# Pairing a minibinder with a strand of a HicB-like antitoxin domain

The edge of a β-strand offers backbone hydrogen bonds, but water can satisfy those too, so a binder must also suit the side chains around it. On this target, a bacterial HicB-like antitoxin domain-containing protein, the strand lies beside a helix and loops that mix hydrophobic and acidic residues.

Target sequence: MKTLNDYMAMSYRMEIVEDKDEGGFVVSYPDLPGCITCGETVESAVANALDAKKAWLEAALEDGVEIHEPDSLEDYSGQFKLRIPRSLHRSLAEHSQREGISMNQYCVYLLSRNDAVFSK

Starting minibinder, 93 residues: SALEQILRLVERELRLEKDPEGKKVLQKAIELLRKVIALGLKPGEEKIYDIPGPPPRTYRFKATEKAVTLNVTQRNADGSPTIPFEIRVKVNN

In silico complex, binder last:
Amino acid sequence: MKTLNDYMAMSYRMEIVEDKDEGGFVVSYPDLPGCITCGETVESAVANALDAKKAWLEAALEDGVEIHEPDSLEDYSGQFKLRIPRSLHRSLAEHSQREGISMNQYCVYLLSRNDAVFSK
Amino acid sequence: SALEQILRLVERELRLEKDPEGKKVLQKAIELLRKVIALGLKPGEEKIYDIPGPPPRTYRFKATEKAVTLNVTQRNADGSPTIPFEIRVKVNN
């Protein structure tokens, strides 16, 4: 339905990380899973990333891979309901009380830390 | 070379990967990268390796005058295709 040009016009965010071991910069697109390239400078890495984005999208269209559109924070309220075991609920309440923060703040910390670990 | 740069990127991703299935994909890519480096890959060439599953995966190495690409696709159990990763590196001039 959407074409290569349609997706190329969309604002997919880049993640750029310095490669301290080998030098240069590694670029990936969080919303285009597995799309990776690199460059010796930030400028060249970004240019190479645009080329890599095109190649990834061409492959996805050819193979029928689902292409997610870029995430928009407008689609997310930041609130949801979670059902948990009673023992976990008690543990979270006890740990947050010991830390002197709300249970919500404690959960946000745990989720943020662990989500970052499993995202990569 | 561009293939060696791809190998270094895959090795980096393997060090960061925490999912056992993701590790398997990256480890196979390293094995195939070493094979393709030894065989050579000229501009205009493509080498394809179909690796049985589950899930079945296809590793494609494609070279042009401008870039070398390693693309991995897989067919999940529900029949859906996905791209575990695609790494594209510019050929140094």

All structures and binding effects here are computed, not measured. Each variant is made from, and compared with, the best design so far, called the baseline. Changed positions always belong to the binder.

## L to E at position 16, I to L at position 83

L16, in the binder's first helix, has no steady partner, while loop residue I83 rests on target W56, A59, A60 and V65. The variant is predicted to bind far less tightly than the baseline. It has no reliable bound arrangement, and the two changes cannot be judged separately.

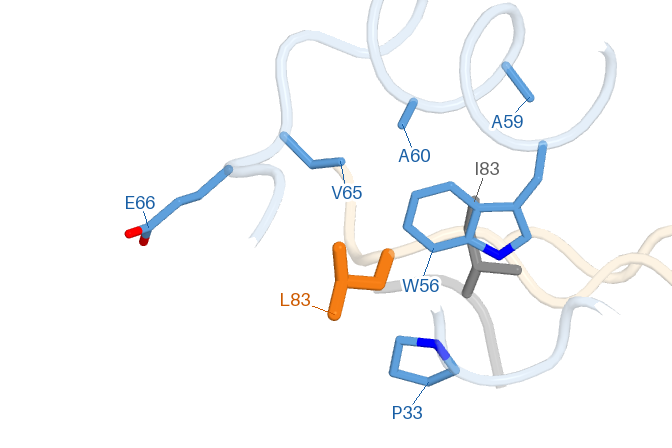
I to L at position 83 near target W56, A59, A60 and V65, with the old side chain gray, the new one orange and target residues blue. In every panel, a dashed line is a polar contact in that particular model; the description keeps to bonds found in a majority of the models.

## R to H at position 15, L to Q at position 16

R15 only grazes target D21, and L16 makes no lasting contact. These changes render the binder far less potent in the prediction. No convincing complex emerges, which such sparse contacts do not explain.

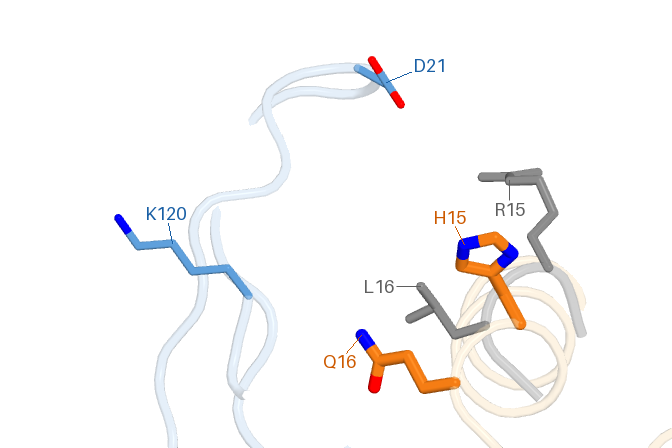
R to H at position 15 and L to Q at position 16, with target D21 and K120.

## I to L at position 83, R to Q at position 88

I83 covers the patch around target W56. R88 pairs its backbone with the target strand, lies against target A52 and A55, and forms a salt bridge with target D51. The modelled interaction is greatly weakened. The binder's placement becomes uncertain, perhaps because both contact points are disturbed at once.

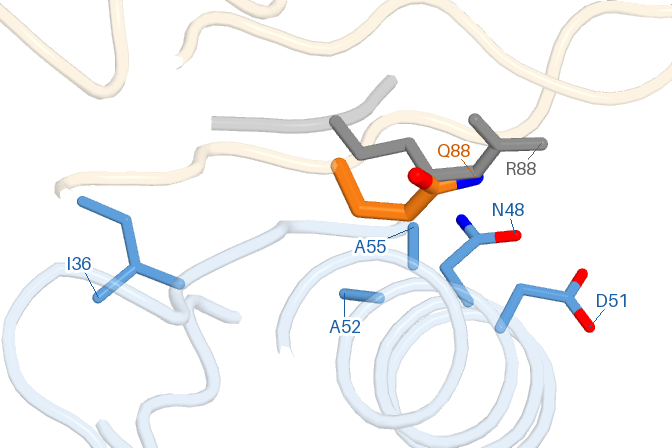
R to Q at position 88, with target D51, A52 and A55.

## N to I at position 71, R to W at position 88

N71 brushes target A59, while R88 pairs with the charge of target D51. This variant is expected to bind far less tightly. With no dependable pose, there are no new contacts to interpret.

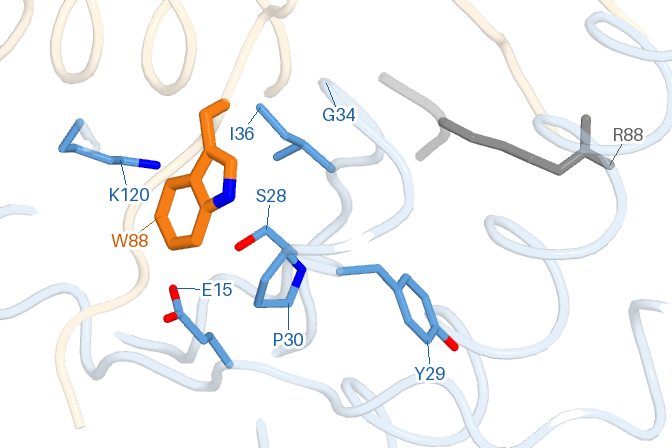
R to W at position 88, laid onto the baseline's pose, with target S28, Y29, P30 and I36.

## R to W at position 88

Here only R88, the partner of target D51, is replaced. Tryptophan renders the binder far less potent in the model, again without a settled pose. This change suffices for the loss, suggesting that this baseline depends on the salt bridge or cannot accommodate the ring.

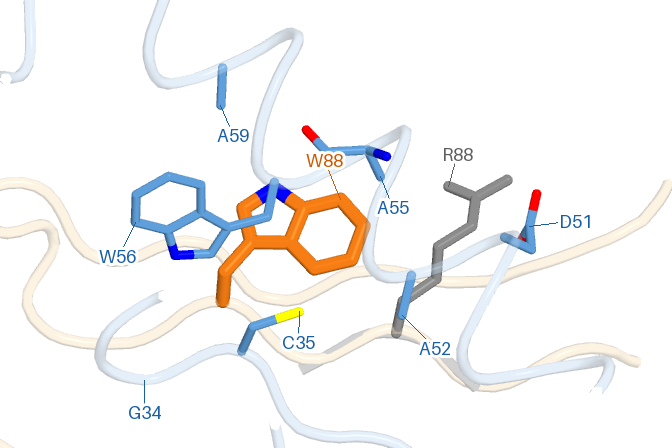
R to W at position 88, laid onto the baseline's pose, with target D51, A52, A55 and W56.

## K to E at position 18, I to F at position 83

Loop residue K18 just reaches target K120, and I83 sits against target W56 and its neighbours. The predicted interaction is much weaker, and the binder cannot be placed reliably. Phenylalanine may fit the patch poorly, though the charge reversal could also matter.

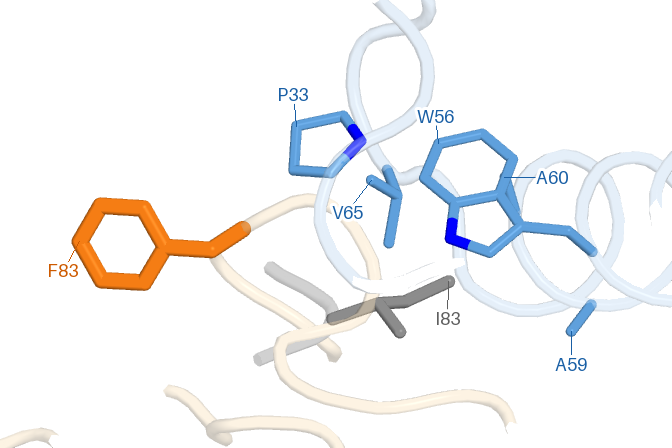
I to F at position 83, laid onto the baseline's pose, with target W56, A59, A60 and V65.

## Q to M at position 5, L to I at position 9

From the first helix, Q5 and L9 both meet target C38, and L9 also meets target V26. The variant is predicted to bind far less tightly. M5 hardly reaches target C38 and I9 loses target V26, although binder R12 picks up target V17. The helix probably sits less snugly on the target's sheet.

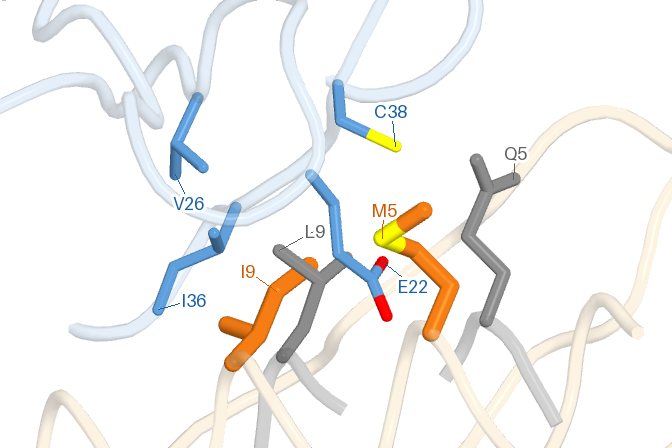
Q to M at position 5 and L to I at position 9, with target V26 and C38.

## P to I at position 81, E to F at position 86

P81, in the fourth strand, touches target V65. E86, in the fifth, makes backbone hydrogen bonds with target G34 and I36, lies against target A55 and W56, and hydrogen-bonds to the latter's backbone. Together the changes render the binder far more potent in the prediction, and both enter the baseline.

I81 still meets target V65. F86 gives up the bond to target W56 but keeps the strand pairing and packing, and adds target C35. A ring plausibly suits this hydrophobic recess better than a carboxylate, which is costly to strip of water. Isoleucine also favours strands more than proline does, so either change may contribute.

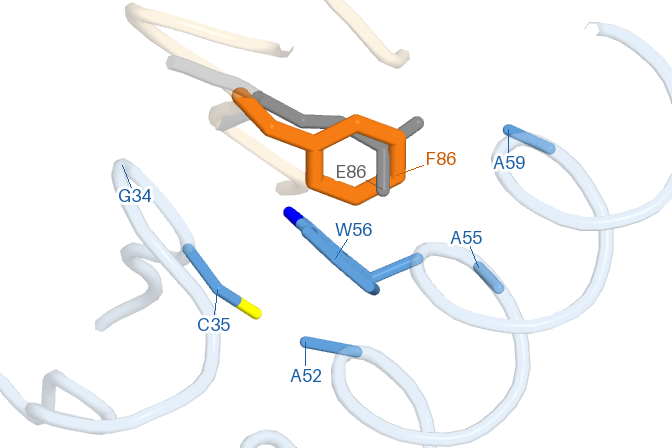
E to F at position 86, with target C35, A55 and W56.

## R to E at position 8, I to Y at position 87

In this baseline, R8 skims target E22 and I87 skims target I36. The modelled interaction is roughly preserved, and neither change is kept. Y87 packs against target I36, while E8 brings a like charge near target E22, so a gain and a penalty may cancel.

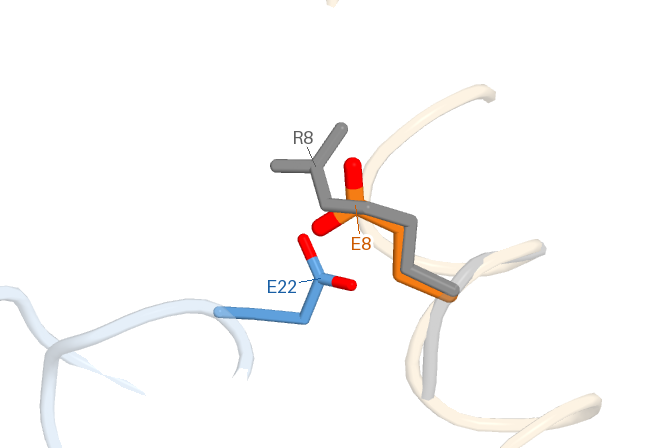
R to E at position 8, with target E22.

## I to E at position 81, F to M at position 86

I81 contacts target V65, and F86 nestles among target C35, A55 and W56. The variant is expected to bind far less tightly. M86 retains the strand pairing and trades target C35 for A52, while E81 only grazes target D63, V65 and E66. An acid among acids, the missing ring, or both could be responsible.

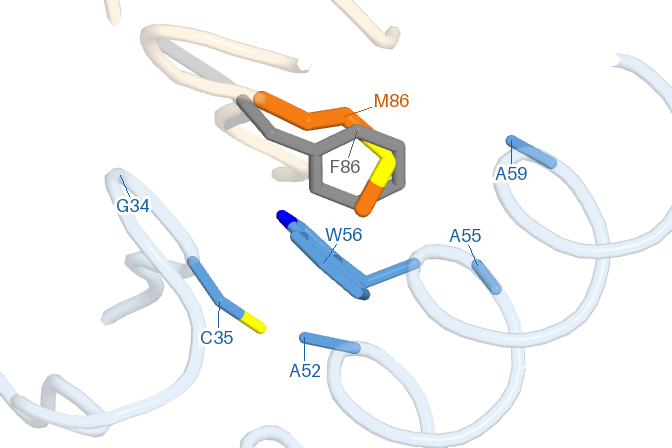
F to M at position 86, with target C35, A52, A55 and W56.

## N to D at position 71, I to L at position 83

N71 lightly touches target A59 and D63, and I83 rests on target W56, A60 and V65. The pair renders the binder less potent in the model. D71 has no steady contact and L83 loses target A60. Repulsion from target D63 and looser packing are both plausible causes.

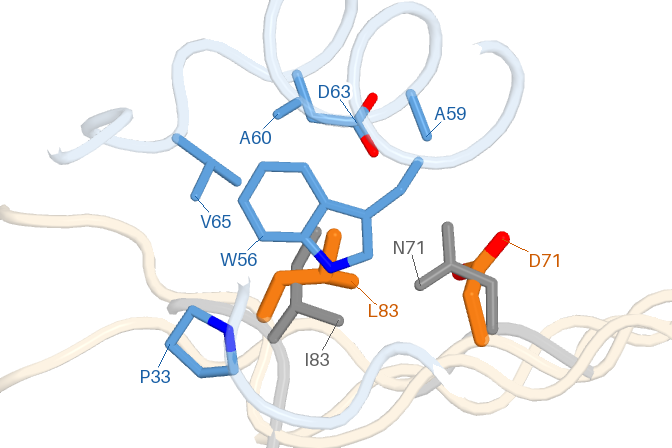
N to D at position 71 and I to L at position 83, with target W56, A60, D63 and V65.

## E to G at position 13, R to V at position 15

E13 lies against target I36, while R15 has no regular partner. The predicted interaction is weakened. Neither new residue holds a contact, and binder L9 and R12 both lose target V26. Gains elsewhere, including a salt bridge from binder R12 to target D19, apparently do not compensate. Glycine and valine are poorer helix formers and may loosen this segment.

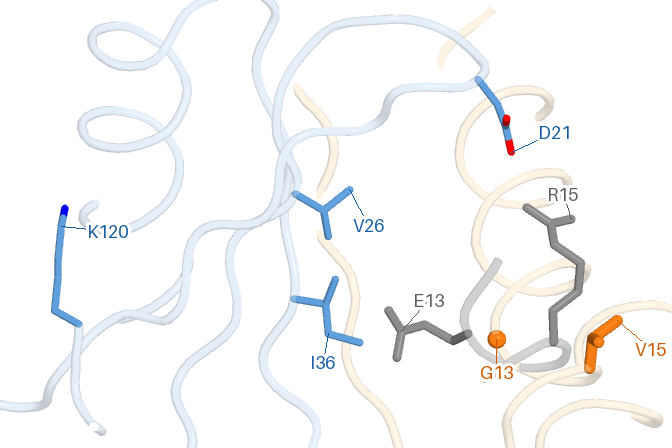
E to G at position 13 and R to V at position 15, with target D21, V26 and I36.

## R to W at position 88, alongside I81 and F86

R88 still bridges to target D51 and lies along target A52 and A55. Taken alone on this baseline, the change is predicted to tighten binding, and it is carried forward.

W88 keeps the backbone bonds to target I36 and T37 and spreads over target N48, D51 and A52, while binder K90 gains contact with target N48. The same change was very damaging in the starting design. Presumably I81, F86 or both now anchor the strand well enough for ring packing to outweigh the lost salt bridge.

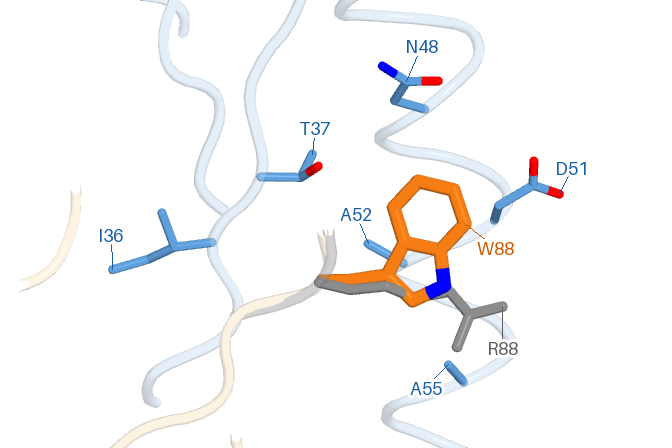
R to W at position 88, with target T37, N48, D51 and A52.

## I to F at position 87, K to N at position 90

I87 scarcely reaches target I36, and K90 leans on target N48. These changes render the binder more potent in the prediction, and both join the baseline. F87 packs against target I36, and N90 hydrogen-bonds to target N48. Binder L9 and W88 gain target T37, and binder K66 forms a salt bridge with target D51. The benefit may come from fuller packing, the polar contacts or both.

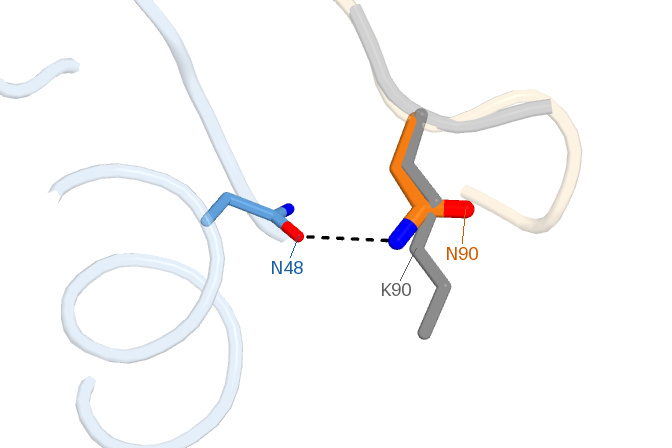
K to N at position 90, with target N48.

## R to K at position 8, I to W at position 83

R8 brushes target E22, while I83 covers target W56, A60 and V65. The modelled interaction is weakened. Yet K8 forms a salt bridge with target E22, and W83 adds target A59. Binder W88 loses target T37, hinting at a shifted strand, but the contacts do not clearly explain the result.

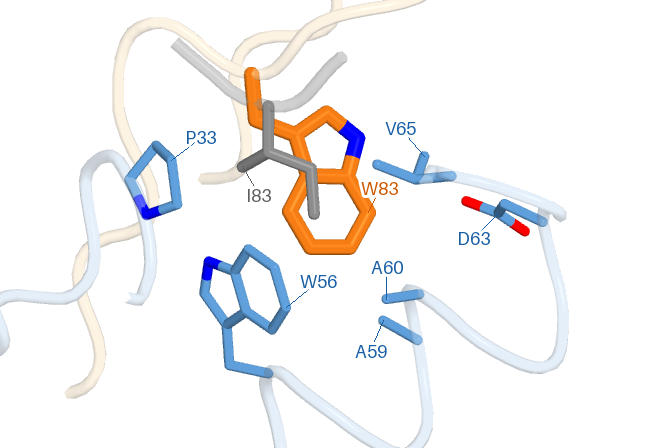
I to W at position 83, with target W56, A59, A60 and V65.

## F to E at position 87

F87 lies against target I36. Taken alone, this change is predicted to make binding far less tight. E87 makes only glancing contact there, and binder L9 and W88 lose target T37. A carboxylate is probably a poor neighbour for the target's isoleucine.

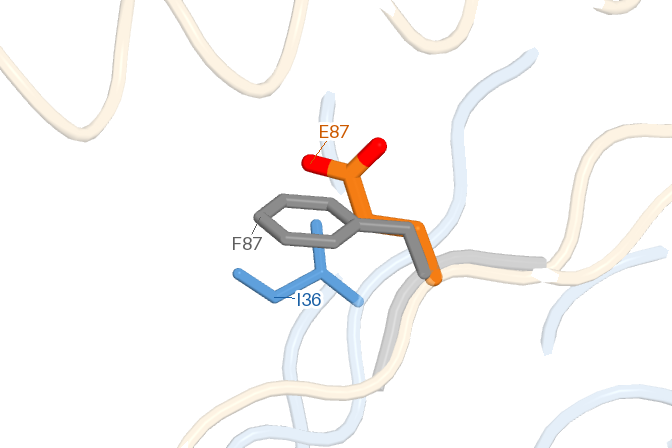
F to E at position 87, with target I36.

## I to V at position 83

I83 touches target W56, A60 and V65. Valine renders the binder neither clearly more nor less potent in the model, so isoleucine stays. V83 loses target A60 but keeps the other two, suggesting that a smaller β-branched side chain is enough.

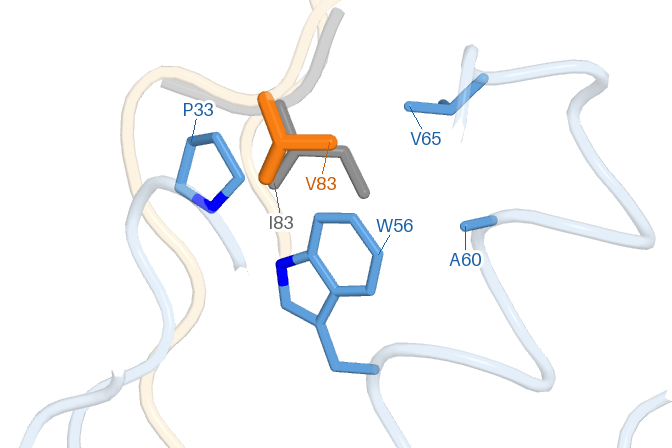
I to V at position 83, with target W56, A60 and V65.

## F to L at position 85

F85 only skims target G34 and I36. The predicted interaction is essentially preserved, and the baseline stands. L85 still grazes target G34, so the ring seems dispensable. Binder L9 and W88 lose target T37 here too, so that loss alone probably does not explain the earlier setbacks.

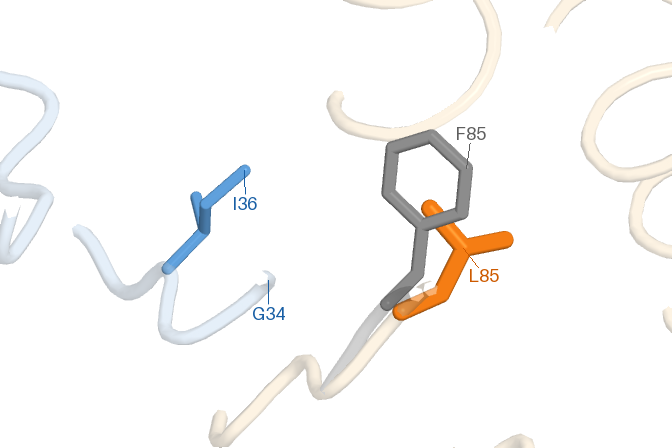
F to L at position 85, with target G34 and I36.

## What this target wants from a binder

The best design carries I81, F86, F87, W88 and N90. It is predicted to bind far better than the start, with a confidently modelled interface.

Final sequence: SALEQILRLVERELRLEKDPEGKKVLQKAIELLRKVIALGLKPGEEKIYDIPGPPPRTYRFKATEKAVTLNVTQRNADGSITIPFFFWVNVNN

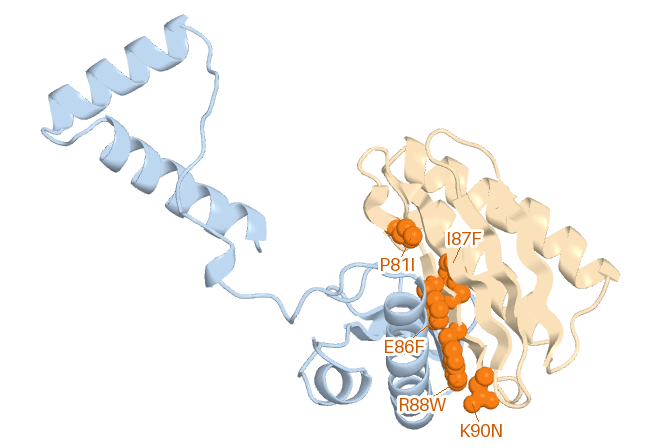
The final complex, with the target pale blue, the binder pale orange and side chains that differ from the start as orange spheres.

The predictions favor a binder strand whose positions 86 and 88 hydrogen-bond through their backbone to target G34, I36 and T37. Its preferred side chains are aromatic: F86 against target C35, A55 and W56, F87 on target I36, and W88 along the target helix, though tryptophan helps only with I81 and F86 already present. Around this core, they favor a hydrophobic residue at binder position 81 against target V65, a compact β-branched one at 83, and a hydrogen-bonding partner for target N48 at 90. The changes at 81, 86 and 90 were only tested in pairs, so their individual shares are uncertain.

The first helix fares best left intact, with binder Q5, L9, R12 and E13 covering target V26, I36 and C38. The predictions argue against an acid at binder position 87 and, less directly, against acids at 81 or 86, large rings at 83, and poor helix formers in the first helix.